# Minibinder mutations against a bacterial helix-turn-helix regulator

The target is a bacterial helix-turn-helix transcriptional regulator.

Target sequence: MASHIQPDKRESDPVCQVFHRAIEIIGRRWTGAIIFALMKRPRRFCEFREAVPDLSDRLLTERLKELEECGILVREVSATRPIQVLYRLTPKGEALDPIFCALGDWARSFDANDAPAAAEAPSLS

Starting binder: SNEPAKYIERLLKIVDELFDEPRKLLKKGKGYEKEIEEDMDELEDIMQILNYGDKFGLSDELLERVAKAIKEIEKFLKFLRKKLN

In silico complex, binder last:
Amino acid sequence: MASHIQPDKRESDPVCQVFHRAIEIIGRRWTGAIIFALMKRPRRFCEFREAVPDLSDRLLTERLKELEECGILVREVSATRPIQVLYRLTPKGEALDPIFCALGDWARSFDANDAPAAAEAPSLS
Amino acid sequence: SNEPAKYIERLLKIVDELFDEPRKLLKKGKGYEKEIEEDMDELEDIMQILNYGDKFGLSDELLERVAKAIKEIEKFLKFLRKKLN
């Protein structure tokens, strides 16, 4: 195990730490759903209810703050009344789209083997 | 440093106005749900700004007013949701 390990040493150690932090961010409860909702369009806070109806306002608030702090989304605040805050993915956030697609494909192949999941296809409208 | 405090004070004034309008609309009876919901949406957006706005340099007194406003907005939104149900 220890003999032939360093083809990518410059990349593996920092990437492992960076990768770990990325997983800790996008793997938090509801974070994937929030990002997925923003991939469809930018949204106001109140507009998350239709996309993620089971998400509490408190948790939504916390997740949006975390995602902004790590650069995945930005807030755009209106200059005039009515005061509106629009949440939008950054290019960094948009880059997650193929990752989430691959994760979804993986998840569906897993569920197809365990049950009559074809009869329970998700109905997200 | 004056600019962030002035912006926050403007938001707090808008919050005071938004506490009054939905109550008046409720008293007018049914048919104003859309307008009340728009006021609720603006209050929610203001609350997000107050929660996450840059608070560097704000006085302790203004920070306390912000914290109080957030709690009052949450209470008022809960009241309005109950009334619109």

Every structure and outcome here is computed, so the verdicts reflect predictions rather than measured affinities.

## Helix 2 and its flanking helices

Step 1 is Pro22Leu+Gln48Met+Tyr52Asn+Gly53Ala. Binder Gln48 hydrogen-bonds to target Thr61 and Tyr87, while binder Tyr52 lies against target Thr61 and Lys65. Gly53 grazes the target and Pro22 has no lasting contact. The complex is predicted to form far less readily than with the parent sequence. No reliable pose emerges, perhaps because methionine cannot replace the amide's hydrogen bonds and asparagine covers less surface than a ring.

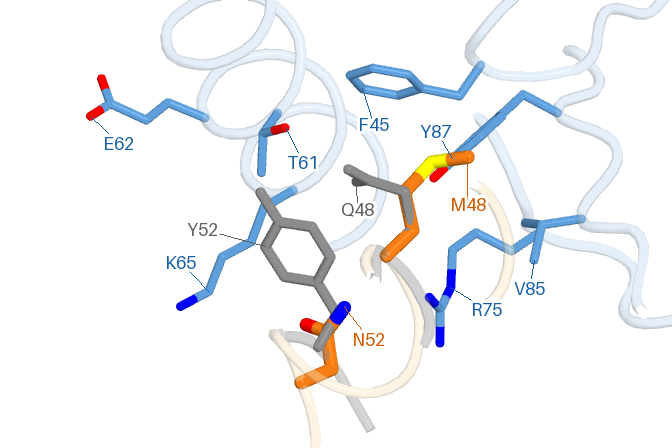
Gln48Met and Tyr52Asn overlaid on the parent pose near target Thr61, Lys65 and Tyr87, with old side chains gray, new ones orange and target residues blue. Only one of the repeated predictions is pictured each time, with dashes for its possible hydrogen bonds; the description keeps to bonds found in a majority of the models.

Step 2 is Ile14Thr+Asp45Glu. Binder Ile14 rests on target Arg81 and Ile83; binder Asp45 pairs with target Arg44 and hydrogen-bonds to the target's Val85 backbone. In this model, the binder appears much worse at binding, with no dependable placement. Threonine offers less nonpolar surface, and glutamate may overreach a snug site.

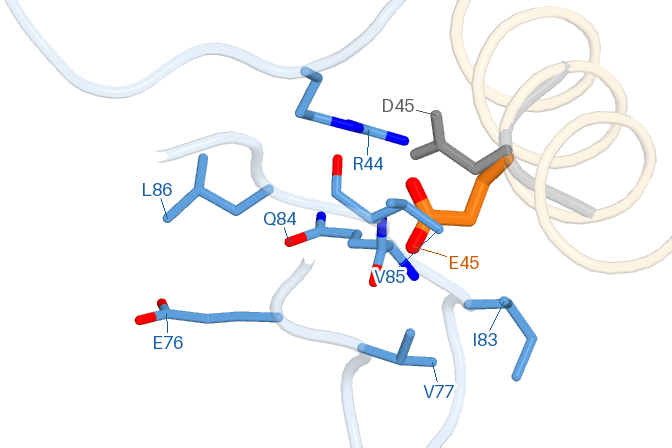
Asp45Glu overlaid on the parent pose near target Arg44, Gln84 and Val85.

Step 3, Gln48Asp+Tyr52Gln+Leu58Asp+Arg81Lys, revisits the two binder residues at target Thr61. It also changes the noncontacting Leu58 and the binder's own Arg81, which pairs with target Asp57. The predicted outcome is a large loss of affinity. The pose is unresolved, though a short, charged aspartate plausibly fits Gln48's site poorly.

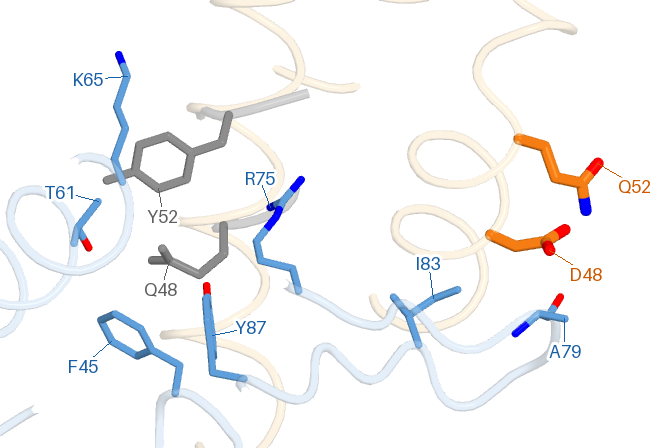
Gln48Asp and Tyr52Gln overlaid on the parent pose near target Phe45, Thr61 and Lys65.

Step 4 tries Leu11Ile+Glu42Gln+Glu44Tyr+Tyr52Lys. Binder Leu11 touches target Ile83, and Tyr52 touches target Lys65. Binder Glu42 and Glu44 form salt bridges with target Arg81 and Arg49, respectively. Complex formation is expected to be much harder, and the model settles on no pose. Removing two acids that face arginines is a likely contributor.

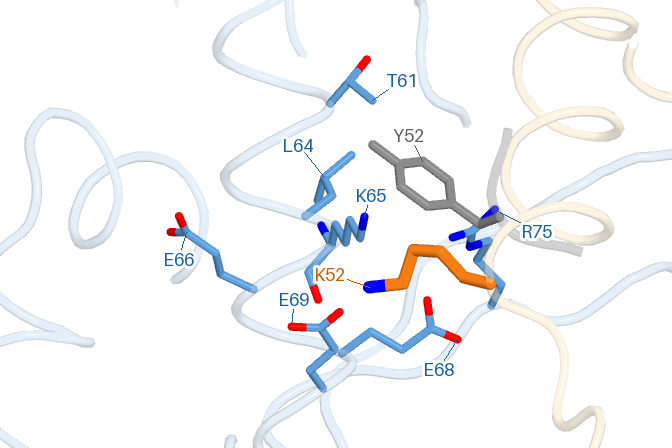
Tyr52Lys near target Lys65, Glu68 and Arg75.

Step 5 is Glu42Arg+Glu44Val+Asp45Tyr+Gly53Ala, replacing the acids paired with target Arg81, Arg49 and Arg44, plus the glycine grazing target Arg75. The modelled binder is far poorer at binding and has no trustworthy pose. All three salt bridges become impossible, and the new arginine probably repels target Arg81.

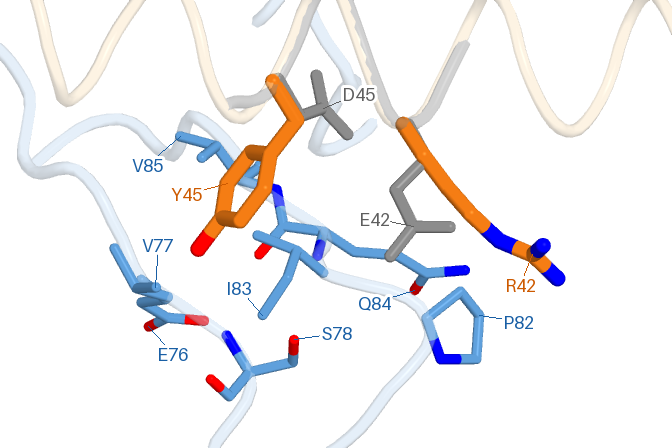
Asp45Tyr and Glu42Arg overlaid on the parent pose near target Pro82, Ile83 and Val85.

Step 6 combines Arg10Gln+Glu42Pro+Gln48Ala+Tyr52Val. Binder Arg10 only brushes the target's loop around Ile83, Glu42 hydrogen-bonds to that loop's backbone, and Gln48 and Tyr52 flank target Thr61. Predicted affinity falls steeply, leaving no clear pose. Proline may distort helix 2, while alanine and valine offer no side-chain hydrogen bonds.

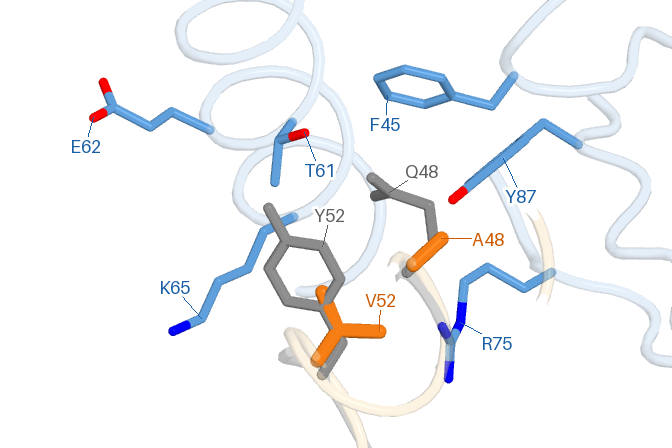
Tyr52Val and Gln48Ala overlaid on the parent pose near target Phe45, Thr61 and Lys65.

Step 7 is Ile14Lys+Glu44Thr+Gln48Asp+Tyr52His. The original residues contact target Ile83, Arg49, Tyr87 and Lys65, respectively. The complex is predicted to assemble far less readily. Placement is uncertain, but lysine would put a positive charge on a nonpolar patch beside target Arg81.

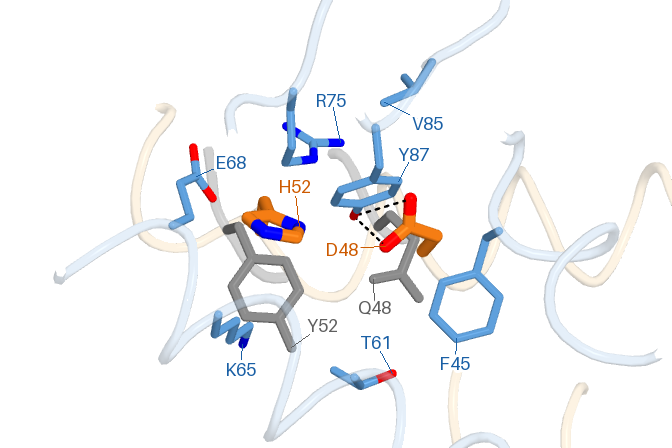
Gln48Asp and Tyr52His near target Thr61, Lys65 and Tyr87.

## Contacts along the target's strands and loop

Step 8 is Glu44Gln+Ile46Lys+Ile49Leu+Tyr52Arg. Binder Glu44 pairs with target Arg49, Ile46 sits on target Ile83, Ile49 covers target Val77 and Val85, and Tyr52 meets target Lys65. In the model, binding looks much worse, with no convincing pose. Burying lysine against target Ile83 could be costly, though four simultaneous mutations prevent assigning blame.

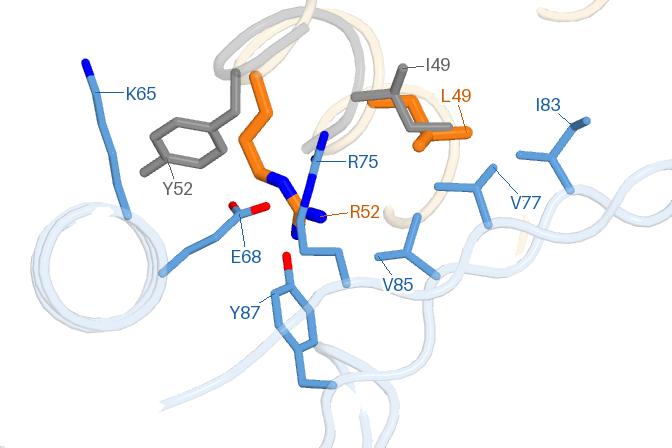
Tyr52Arg and Ile49Leu overlaid on the parent pose near target Glu68, Arg75 and Val85.

Step 9, Glu42His+Arg81Gln, changes the binder's salt-bridge partners for target Arg81 and Asp57. The prediction is a major drop in affinity. No firm pose appears, plausibly because neither replacement preserves the charge pairing.

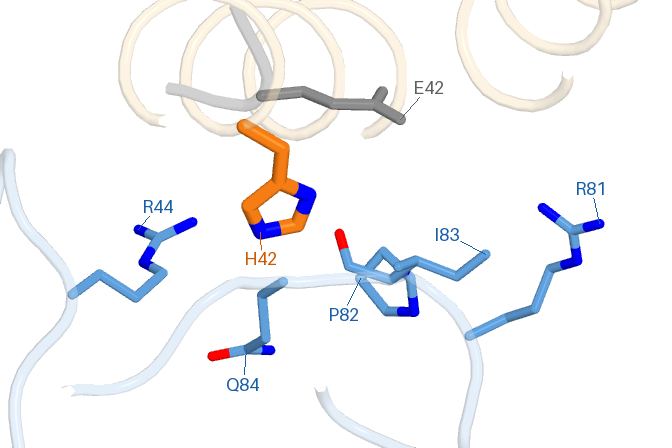
Glu42His near target Arg81, Pro82 and Ile83.

Step 10 is Glu42Lys+Asp45Leu+Gln48Asp+Ile49Met. These positions line one face of helix 2, contacting target Arg81, Arg44, Thr61 and Val85, respectively. The partners are expected to associate far less readily, and their arrangement is unresolved. Lysine reverses a complementary charge and leucine cannot hydrogen-bond through its side chain, so either could contribute.

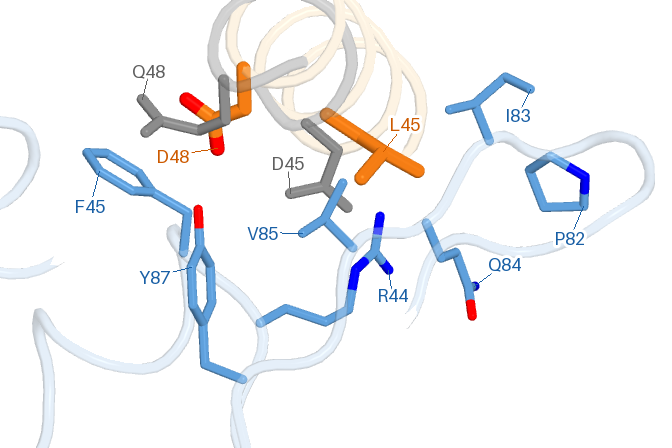
Asp45Leu and Gln48Asp overlaid on the parent pose near target Arg44, Phe45 and Val85.

Step 11 tries Arg10Leu+Glu44Asp+Asp45Phe+Tyr52Gln. Binder Arg10 skims the target's loop, the two acids pair with target Arg49 and Arg44, and Tyr52 lies on target Thr61 and Lys65. The binder comes out much weaker in the model, without a credible pose. Phenylalanine probably crowds the strand where Asp45 makes its hydrogen bond.

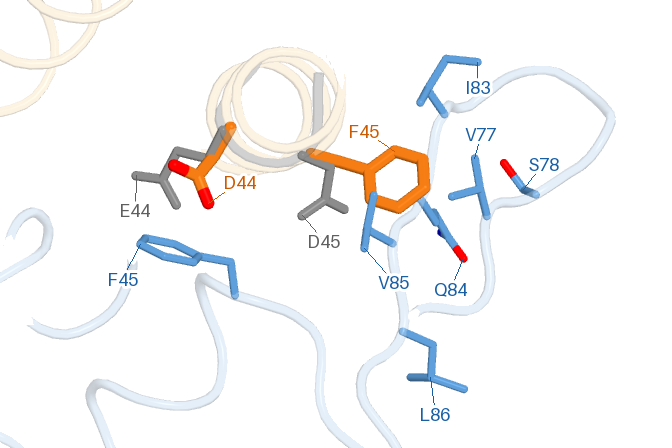
Asp45Phe and Glu44Asp overlaid on the parent pose near target Phe45, Gln84 and Val85.

## The binder's acids and the target's arginines

Step 12 is Glu17Asp+Glu44Gln. Binder Glu17 pairs with target Arg81, while Glu44 pairs with target Arg49 but sits near the like-charged target Asp57. The computed result is a large affinity loss. The shorter Asp17 hardly reaches target Arg81. Binder Gln44 leans on target Phe45 and hydrogen-bonds to target Arg49 and Asp57, but Gln48 loses its backbone hydrogen bond to target Arg75. The new neutral contacts apparently do not repay two lost salt bridges.

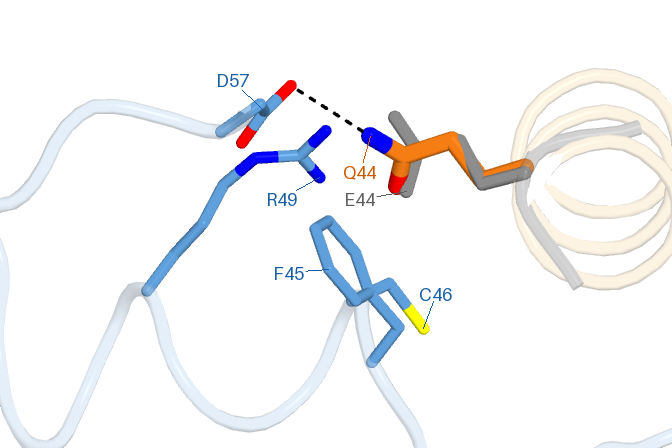
Glu44Gln near target Phe45, Arg49 and Asp57.

Step 13 is Leu11Ile+Glu42Asp. Both original residues pack against target Ile83, and Glu42 also bonds to its backbone and pairs with target Arg81. The complex is predicted to form much less easily, with no settled pose. The charge is unchanged, so reach or shape probably matters at one or both positions.

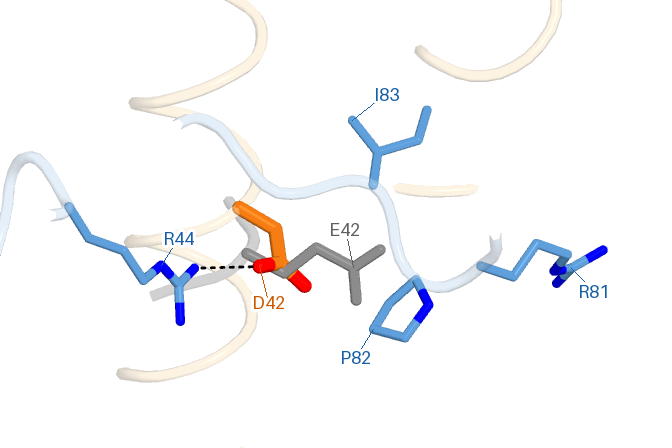
Glu42Asp near target Arg81, Pro82 and Ile83.

Step 14 is Asp45Glu+Gln48Ile. Binder Asp45 links target Arg44 and the Val85 backbone; binder Gln48 rests on target Phe45 and hydrogen-bonds to target Thr61, Tyr87 and Arg75. Modelled binding is far worse. Glu45 keeps both polar links, but Ile48 retains only the packing on target Phe45, and binder Glu44 loses its salt bridge. The missing hydrogen bonds may explain much of this, although Asp45Glu also appears in step 2 and cannot be cleared.

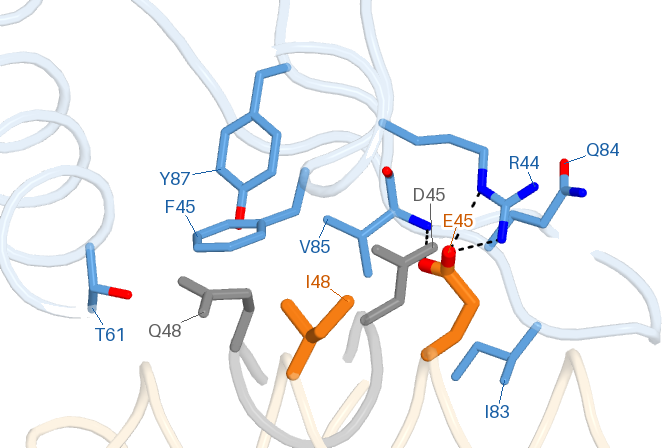
Asp45Glu and Gln48Ile near target Arg44, Phe45, Thr61 and Val85.

## Helix 2 from target Cys46 to Glu68

Step 15 is Glu42Tyr+Asp45Asn+Ile49Leu+Tyr52Trp. The two acids pair with target Arg81 and Arg44, Ile49 packs on the target's strand valines, and Tyr52 meets target Thr61 and Lys65. Affinity is predicted to fall sharply, and no pose is well supported. Larger rings seem unable to offset neutralizing both acids.

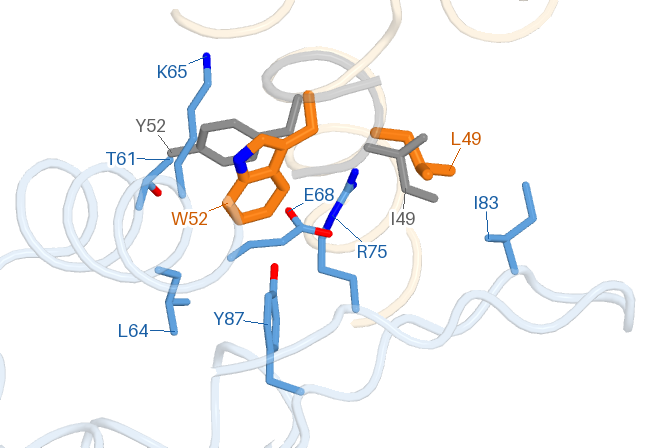
Tyr52Trp and Ile49Leu near target Lys65, Glu68 and Tyr87.

Step 16 is Asp41Asn+Asn51Tyr. Binder Asp41 packs against target Cys46, and Asn51 only grazes target Thr61. The complex is predicted to form more readily, so this becomes the parent sequence. Asn41 keeps the cysteine contact and Tyr51 now rests on target Thr61. Binder Tyr52 gives up packing on that threonine and instead packs against and hydrogen-bonds to target Glu68. The extra ring plausibly extends the interface while sparing its salt bridges, though neither mutation is tested alone.

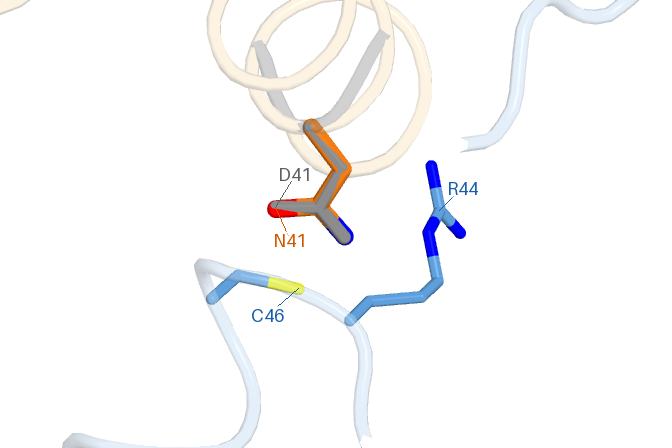
Asp41Asn near target Arg44 and Cys46.

Step 17 applies Pro4Asn+Lys24Ala+Asp39Asn+Tyr52Arg to the new parent sequence. The first three positions have no lasting target contact; Tyr52 touches target Lys65, Glu68 and Arg75. In this model, the binder appears better at binding, and all four mutations are kept.

Binder Arg52 forms a salt bridge with target Glu68 and packs on target Lys65 and Arg75, despite the latter's like charge. Asn39 just brushes target Arg81, which gains packing from binder Leu18 and a salt bridge from binder Glu21. Binder Glu42 stops packing on that arginine, and Gln48 loses its bond to target Tyr87. The added charge pairs may drive the gain, but Tyr52Arg is also part of step 8, so it is no guarantee by itself.

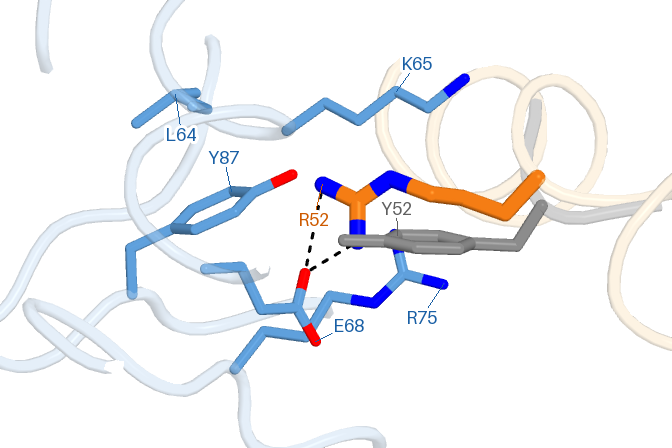
Tyr52Arg near target Lys65, Glu68 and Arg75.

## What the target wants from a binder

The best design carries the mutations from steps 16 and 17. Its predicted binding is far better than the start's, with a confidently modelled interface.

Final binder: SNENAKYIERLLKIVDELFDEPRALLKKGKGYEKEIEENMNELEDIMQILYRGDKFGLSDELLERVAKAIKEIEKFLKFLRKKLN

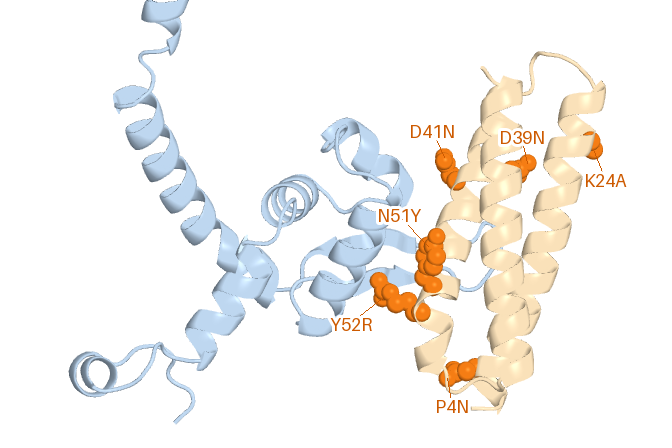
The whole final complex, with the target pale blue, the binder pale orange and side chains that differ from the start as orange spheres.

The predictions favor an acidic binder face against the target's arginines: Glu17, Glu21 and Glu42 for target Arg81, Glu38 and Asp45 for target Arg44, and Glu44 for target Arg49. They also favor nonpolar binder residues at 11, 14 and 46 around target Ile83, and at 49 against target Val85.

Farther along helix 2, the preferred design has hydrogen-bonding Gln48 and aromatic Tyr51 at target Thr61, with basic Arg52 and Lys55 facing target Glu68 and Glu69.

The predictions argue against neutralizing, reversing or shortening the acids that form salt bridges, putting charge on the nonpolar patch, or replacing binder Asp45 or Gln48. Every step combines mutations, so these preferences are inferences about individual positions.